A valine in one of the target's strands sat in the middle of this site, with a pair of arginines following it and a tyrosine-bearing helix nearby. The target was the ATP-dependent DNA helicase RecQ from Mycolicibacterium bacteremicum, possibly a single domain of it, and the binder was a 94-residue minibinder. All structures and outcomes here came from a structural model, so the effects are plausible predictions that no experiment has checked.

Target sequence: MVRREIIDRLSLREPRVLASGFDRPNLCLQVRRHADDAGKRQAVLSATAELAGPVLLYTATRKDAERYAEELSSAGRSTAAYHAGMTARQRDAVHRRFRDDEVEIVAATLAFGMGVDKPNVRAVVHASIPGSLDGYYQQIGRGGRDGDPALALLF

Starting binder: GIPENTVYLFKENGKITLRDVNLNDPEQRKEVESGKDGVYSNQYAVHFVMLENKAKTGYDKDKLIEIAKKVFKDEEIRKSAIELVKEKYDEYHQ

The predicted pose of the binder on its target:
Amino acid sequence: MVRREIIDRLSLREPRVLASGFDRPNLCLQVRRHADDAGKRQAVLSATAELAGPVLLYTATRKDAERYAEELSSAGRSTAAYHAGMTARQRDAVHRRFRDDEVEIVAATLAFGMGVDKPNVRAVVHASIPGSLDGYYQQIGRGGRDGDPALALLF
Amino acid sequence: GIPENTVYLFKENGKITLRDVNLNDPEQRKEVESGKDGVYSNQYAVHFVMLENKAKTGYDKDKLIEIAKKVFKDEEIRKSAIELVKEKYDEYHQ
Repeated sequence: MVRREIIDRLSLREPRVLASGFDRPNLCLQVRRHADDAGKRQAVLSATAELAGPVLLYTATRKDAERYAEELSSAGRSTAAYHAGMTARQRDAVHRRFRDDEVEIVAATLAFGMGVDKPNVRAVVHASIPGSLDGYYQQIGRGGRDGDPALALLF
Repeated sequence: GIPENTVYLFKENGKITLRDVNLNDPEQRKEVESGKDGVYSNQYAVHFVMLENKAKTGYDKDKLIEIAKKVFKDEEIRKSAIELVKEKYDEYHQ
């Protein structure tokens, strides 16, 4: 009988990661699946647009990062793209703007957040399944470093 | 709109599997929120989805099983994750 997992209503509604080597009780991990790519893109946009900032949105390609940033900005959410195709000056500007709450959402293809100390990231969204489990843990670990509730949402 | 499923772990008759739940469907949402008839936990569902994806893409089967052995603290969940890896590897790579 799995009585403890069934009775733990906090784990069912606001679950925590209990995997070995990753213990962030304030992170809620969720994964969503969709029937086709168009539905997935719309769901990523809708979910990200509704999340309280600051938000990190990880994408598979530079093109997707740019496209999501444009679409989220058009939806009224201040969003910047971050990827290797940008100049170092542009990337530094995105880091500063995110750190200083001048942009709410960063859509990125790189390990954005390397060297970023932002304690209040409220959500980390992956627009697609990342290539490695270790990379995934590193990326979602940037969420909720202040100890307040944060969401790690995987599409 | 477009159907969206949130993935949960569900346990029935001693077997733990991934279940796609449409939270926009009131009956499906009520089932998850009640916890009735199974184990529903997002905390492990992400890991199962990641393991399933790795098996699909042809990651080394034995190494994937070793990862499953190390990741999960709960013995029952760990056994179920290893079983998932084996089943999905056979399914995708016959």

At the start, the binder's first strand paired with the target's, Asn5 and Val7 making backbone hydrogen bonds to target Arg33 and Val31. The binder's second helix laid Val46, His47 and Met50 over a surface that included target Leu29, Pro130, Tyr136 and Tyr137. Each variant was built on and compared with the best design so far, called the reference.

The first variant swapped lysine 70 to arginine, and predicted binding was unchanged. In the binder's third helix, Lys70 had only grazed target Ser20. The arginine kept the charge but found no lasting partner as the binder shifted, and it was not retained.

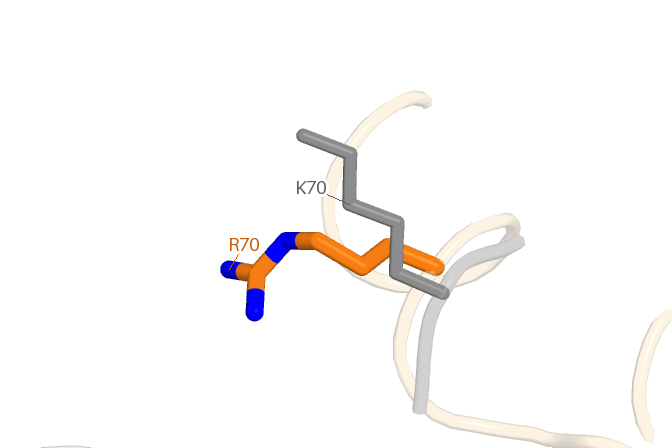
Lysine 70 to arginine, with no target residue near enough to draw; close-ups show old side chains in gray, new ones in orange and target residues in blue. Each close-up shows one of several predicted models, with close polar atoms joined by dashes; the discussion ignores those that don't recur across predictions.

Combining leucine 18 to histidine, glutamate 33 to glutamine and lysine 70 to arginine left the ranking about level. Binder position 18, in the second strand, brushed target Arg33 either way. In the first helix, position 33 traded a backbone hydrogen bond with target Arg9 for light contact with Ser11 and Leu12. The binder moved and Arg70 formed a salt bridge with target Asp134, but with no net gain the reference stayed.

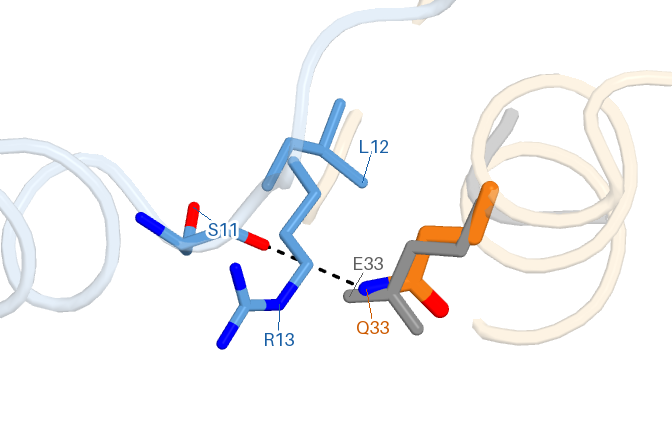
Glutamate 33 to glutamine, beside target Ser11, Leu12 and Arg13.

With asparagine 42 to glycine, the design ranked higher. Asn42, in the binder's second helix, had rested against target Gln30, whereas the glycine only skimmed Leu29. The contacts did not explain the gain, though removing a side chain may have eased the helix's approach to the target strand. This became the reference.

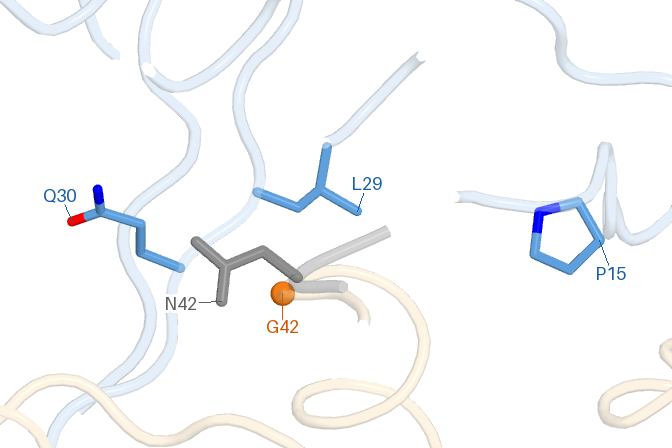
Asparagine 42 to glycine, with target Pro15, Leu29 and Gln30.

Next door, glutamine 43 to histidine made no real difference to predicted binding. Gln43 had touched target Glu14 and Leu29 and hydrogen-bonded to Tyr137. The histidine lost that bond and lay against Pro15 and Leu29, while binder Ser41 gained a backbone hydrogen bond with target Arg13. Gains and losses perhaps cancelled, and the glutamine stayed.

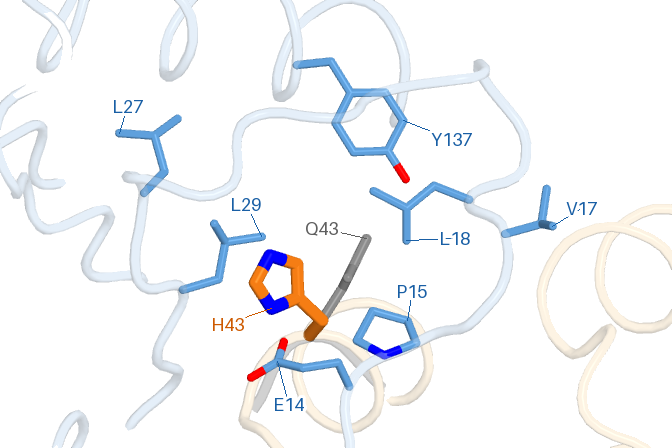
Glutamine 43 to histidine, among target residues including Glu14, Pro15, Leu29 and Tyr137.

A variant carrying asparagine 5 to glutamate, glycine 35 to valine and valine 71 to methionine ranked alongside the reference. Binder Glu5 lost the backbone bond to target Arg33, and loop position 35 remained out of contact. In the third helix, Met71 leaned on target Leu133, which the valine had only just reached, but binder Met50 let go of target Tyr136. None of the swaps was kept.

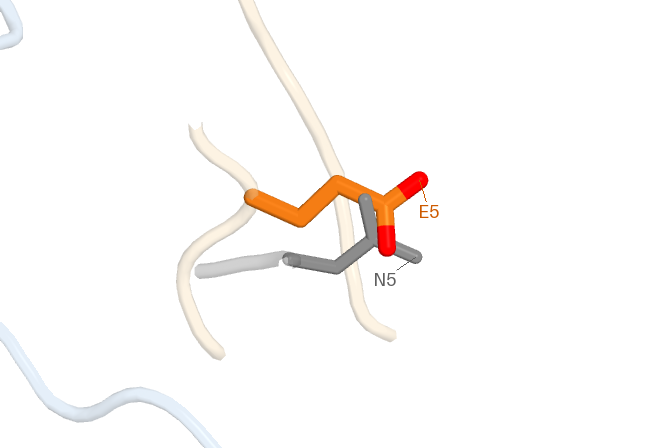
Asparagine 5 to glutamate, with no target residue close enough to show.

Glutamate 33 to proline left the design about as likely to bind, by the model. Binder Glu33 had been in faint contact with target Ile6 and Arg9, and the proline had no steady partner in the shifted complex. Tolerance of such a different residue suggested that this position contributed little. The reference stood.

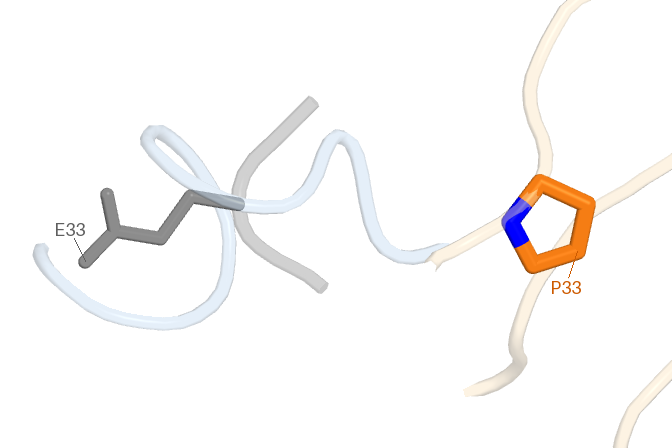
Glutamate 33 to proline, with the old binder laid onto the new pose and no target residue in drawing range.

Valine 7 to tyrosine greatly reduced predicted binding. Both residues made the backbone bond to target Val31 and nestled against Val31 and Arg33, so the list of partners gave no explanation. The binder did move, however, which suggested that a large, rigid ring fitted poorly where the strands met.

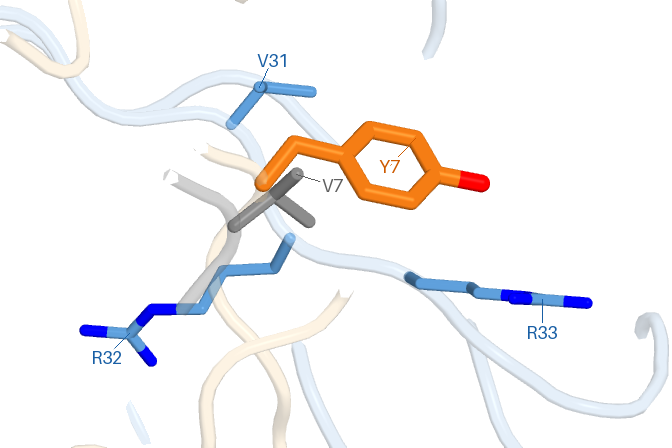
Valine 7 to tyrosine, against target Val31, Arg32 and Arg33.

After tyrosine 40 to glutamate, the design ranked lower. Tyr40, in a loop before the binder's second helix, had lain against target Pro15; the glutamate met Leu10 instead as the binder repositioned. Aromatic rings stack well on proline, and a carboxylate was probably a poor substitute.

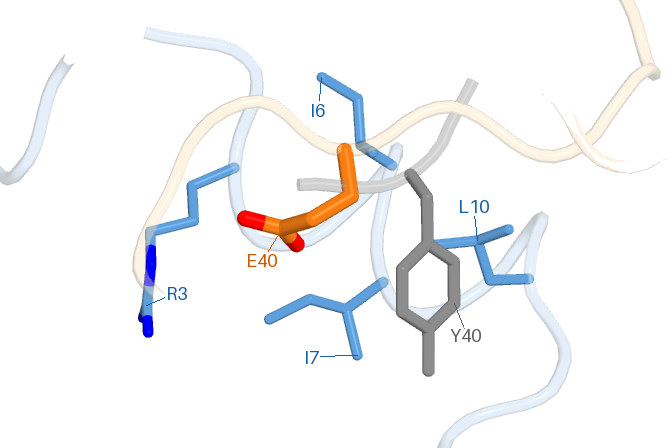
Tyrosine 40 to glutamate, with the old binder laid onto the new pose, near target Arg3, Ile6, Ile7 and Leu10.

Together, valine 7 to isoleucine, methionine 50 to glutamine and lysine 73 to isoleucine ranked far lower. Binder Ile7 kept the valine's contacts, and loop position 73 moved from target Val17 to Arg16 and Ala19. Met50 had spanned target Pro130, Leu133 and Tyr136, but the glutamine held only Leu133. A polar amide on that greasy patch was a plausible cause, although no variant tested it alone.

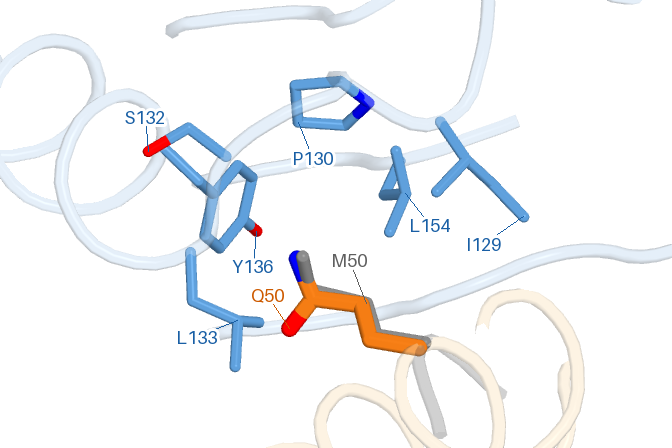
Methionine 50 to glutamine, near target residues including Pro130, Leu133, Tyr136 and Leu154.

The model judged a variant with aspartate 37 to glutamine, glutamine 43 to asparagine and histidine 47 to isoleucine less likely to bind. Binder loop position 37 had no stable contact before or after. The shorter Asn43 bonded to the backbone of target Leu29 in place of Tyr137, and Ile47, with no polar side-chain atoms, lost the histidine's bond to the same tyrosine. Leaving Tyr137 without these partners may have been the cost, but the swaps could not be separated.

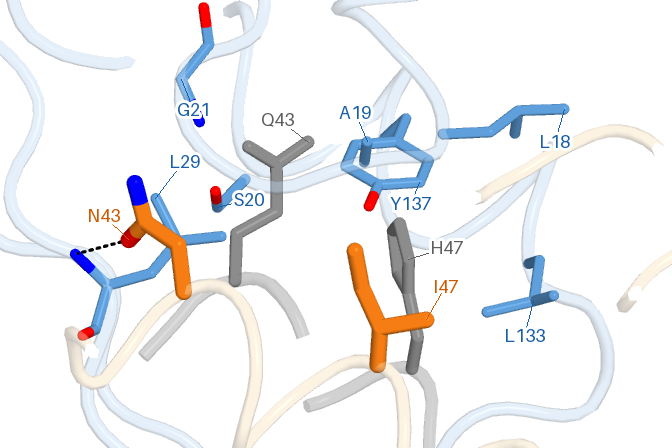
Glutamine 43 to asparagine and histidine 47 to isoleucine, near target residues including Leu18, Leu29 and Tyr137.

Predicted binding fell with proline 3 to leucine, glutamate 33 to aspartate and serine 41 to tryptophan. Binder positions 3 and 33 made only glancing contacts before and after. In the loop, Ser41 had hydrogen-bonded to target Glu14, while the much bulkier tryptophan sat on Pro15. The binder shifted, and new backbone bonds from its N-terminal loop to target Arg32 evidently did not compensate.

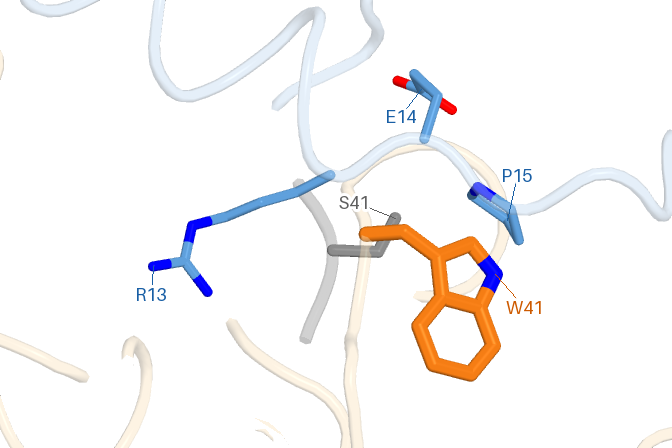
Serine 41 to tryptophan, beside target Arg13, Glu14 and Pro15.

Valine 7 to tryptophan, valine 46 to arginine and lysine 73 to leucine made the design far less likely to bind, by the model. It could not be placed reliably, so no new contacts could be read. In the reference, binder Val7 and Val46 had both touched target Val31, with Val46 also against Leu29, Gln30 and Tyr136, while Lys73 lay on Val17. Adding bulk and charge to that largely hydrophobic center was the likeliest problem.

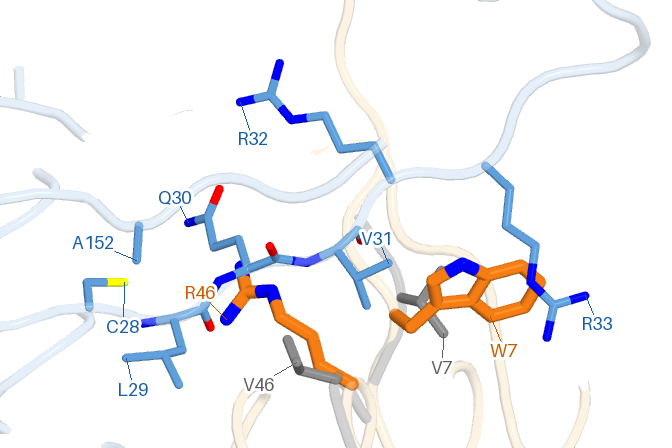
Valine 46 to arginine and valine 7 to tryptophan, laid onto the earlier design's pose, near target residues including Leu29 through Arg33.

Tyrosine 40 to histidine ranked lower. The binder's contact with target Pro15 disappeared, the histidine found no replacement, and the pose changed. Taken with the glutamate result, this suggested that the position preferred tyrosine's larger, more hydrophobic ring.

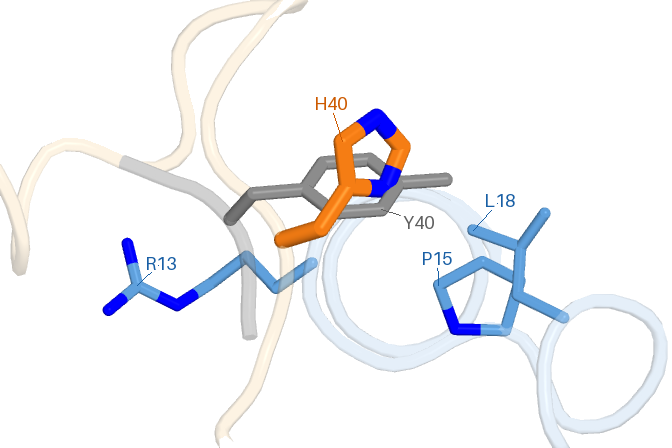
Tyrosine 40 to histidine, with target Arg13, Pro15 and Leu18.

Asparagine 5 to isoleucine, valine 7 to leucine and lysine 73 to arginine improved predicted binding. Binder Ile5 kept the backbone bond to target Arg33 and added side-chain contact with it, Leu7 preserved the valine's contacts, and Arg73 left target Val17. In the adjusted pose, binder Thr6 bonded to target Arg32 and Ala45 reached Val31, although Met50 lost target Tyr136 and Lys54 lost its bond to Gly131. Nonpolar side chains may have suited the strand pairing, but no single swap could be credited. All three entered the reference.

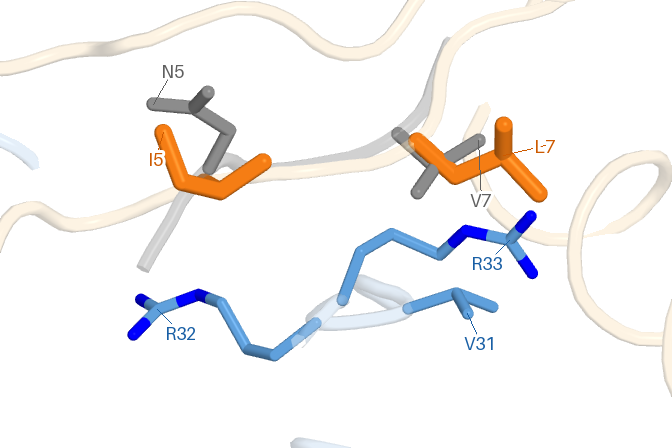
Valine 7 to leucine and asparagine 5 to isoleucine, along target Val31, Arg32 and Arg33.

Isoleucine 2 to alanine sharply reduced predicted binding. Ile2, in the binder's N-terminal loop, had rested on Ala43 and Ser46 of a target helix, and the alanine held neither. Binder Ala45 also lost target Val31, and a salt bridge gained between binder Glu4 and target Arg32 did not rescue the design. The isoleucine seemed to anchor this end of the interface.

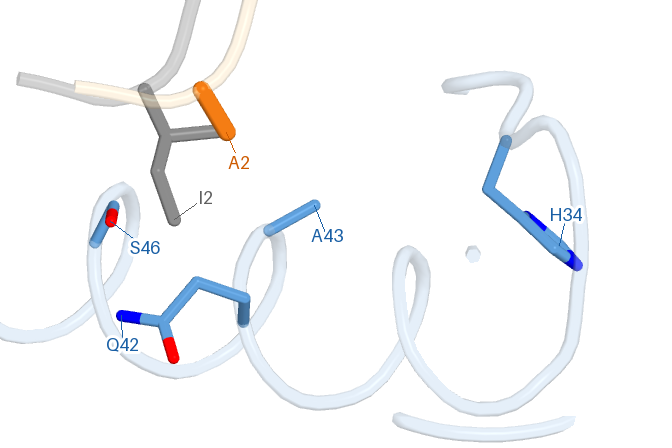
Isoleucine 2 to alanine, near target His34, Gln42, Ala43 and Ser46.

The set of glutamate 4 to isoleucine, isoleucine 5 to phenylalanine and glutamate 33 to glutamine ranked below the reference. Binder Glu4 had formed a salt bridge with target Arg3, albeit close to the like-charged Glu50; Ile4 lay against Arg32 and His34 instead. Phe5 kept the backbone bond to target Arg33 but lost the side-chain contact, and Gln33 lost a faint touch on target Arg9. Since position 33 had tolerated change before, the other swaps were the likelier causes.

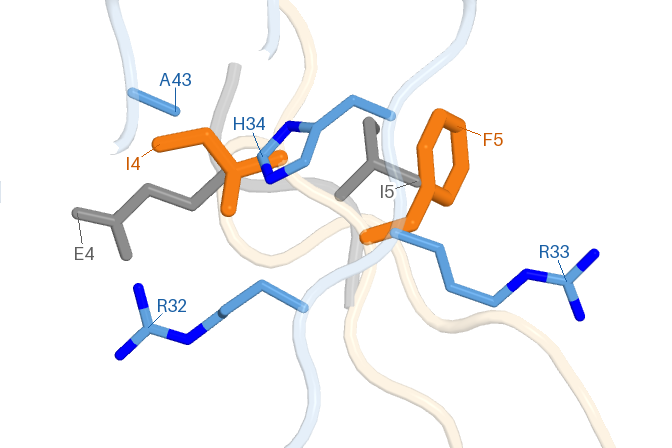
Glutamate 4 to isoleucine and isoleucine 5 to phenylalanine, with the old binder laid onto the new pose, near target Arg32, Arg33, His34 and Ala43.

With lysine 54 to tryptophan, the design became more likely to bind, by the model. Lys54, in the binder's second helix, had no consistent partner in the reference. The tryptophan hydrogen-bonded to the backbone of target Pro130 and spread over Gly131, Ser132 and Leu133, probably because an indole offers both a broad face and an NH donor. Binder Met50 regained target Tyr136, while Gln43 lost its bond to Tyr137 and Ile5 and Ala45 lost side-chain contacts. The swap was kept.

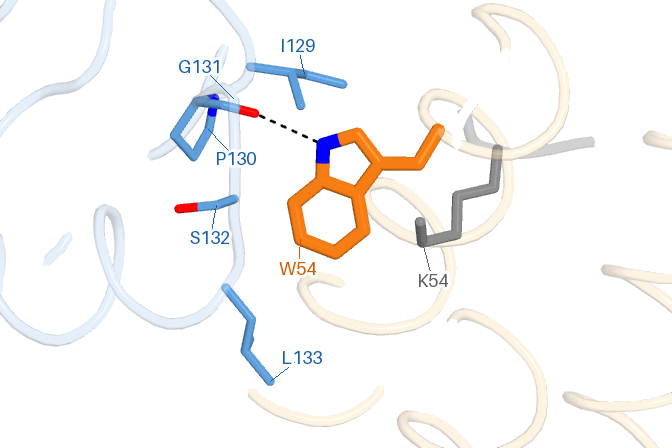
Lysine 54 to tryptophan, over target Ile129 through Leu133.

That variant was the best overall, ranking far higher than the start with a confidently predicted interface. It carried Ile5, Leu7, Gly42, Trp54 and Arg73.

Final binder: GIPEITLYLFKENGKITLRDVNLNDPEQRKEVESGKDGVYSGQYAVHFVMLENWAKTGYDKDKLIEIAKKVFRDEEIRKSAIELVKEKYDEYHQ

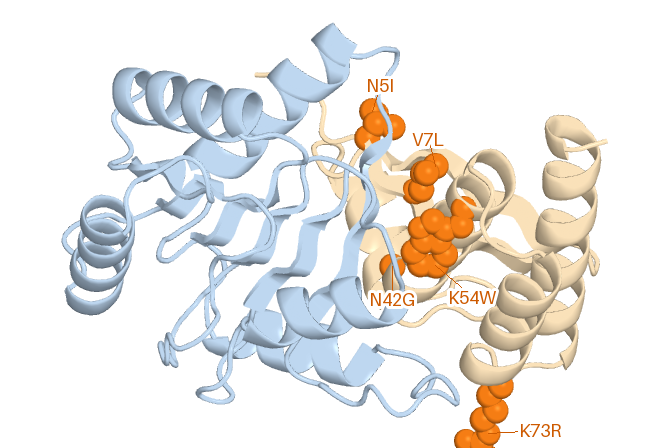
The final complex, with the target in pale blue, the binder in pale orange and side chains that differ from the start as orange spheres.

For this target, the predictions favored a binder strand paired with target Val31 and Arg33, with aliphatic side chains at binder positions 5 and 7, and a sizeable hydrophobic residue at 2 against the neighboring target helix. Acidic residues at binder positions 4 and 20 complemented target Arg32 and Arg33. Along the binder's second helix, the preferred design had glycine at 42, a compact nonpolar residue at 46, a hydrogen-bonding side chain at 47 for target Tyr137, methionine at 50 for the patch around Pro130 and Tyr136, and tryptophan at 54 over the adjoining loop. Support for 4, 20, 46, 47 and 50 came only from contacts or combined swaps.

The predictions argued against a large aromatic at binder position 7, trimming Ile2 to alanine, and replacing Tyr40 with a smaller polar residue. More tentatively, they disfavored charge at 46 or a polar group at 50, where the target offered a mostly hydrophobic surface.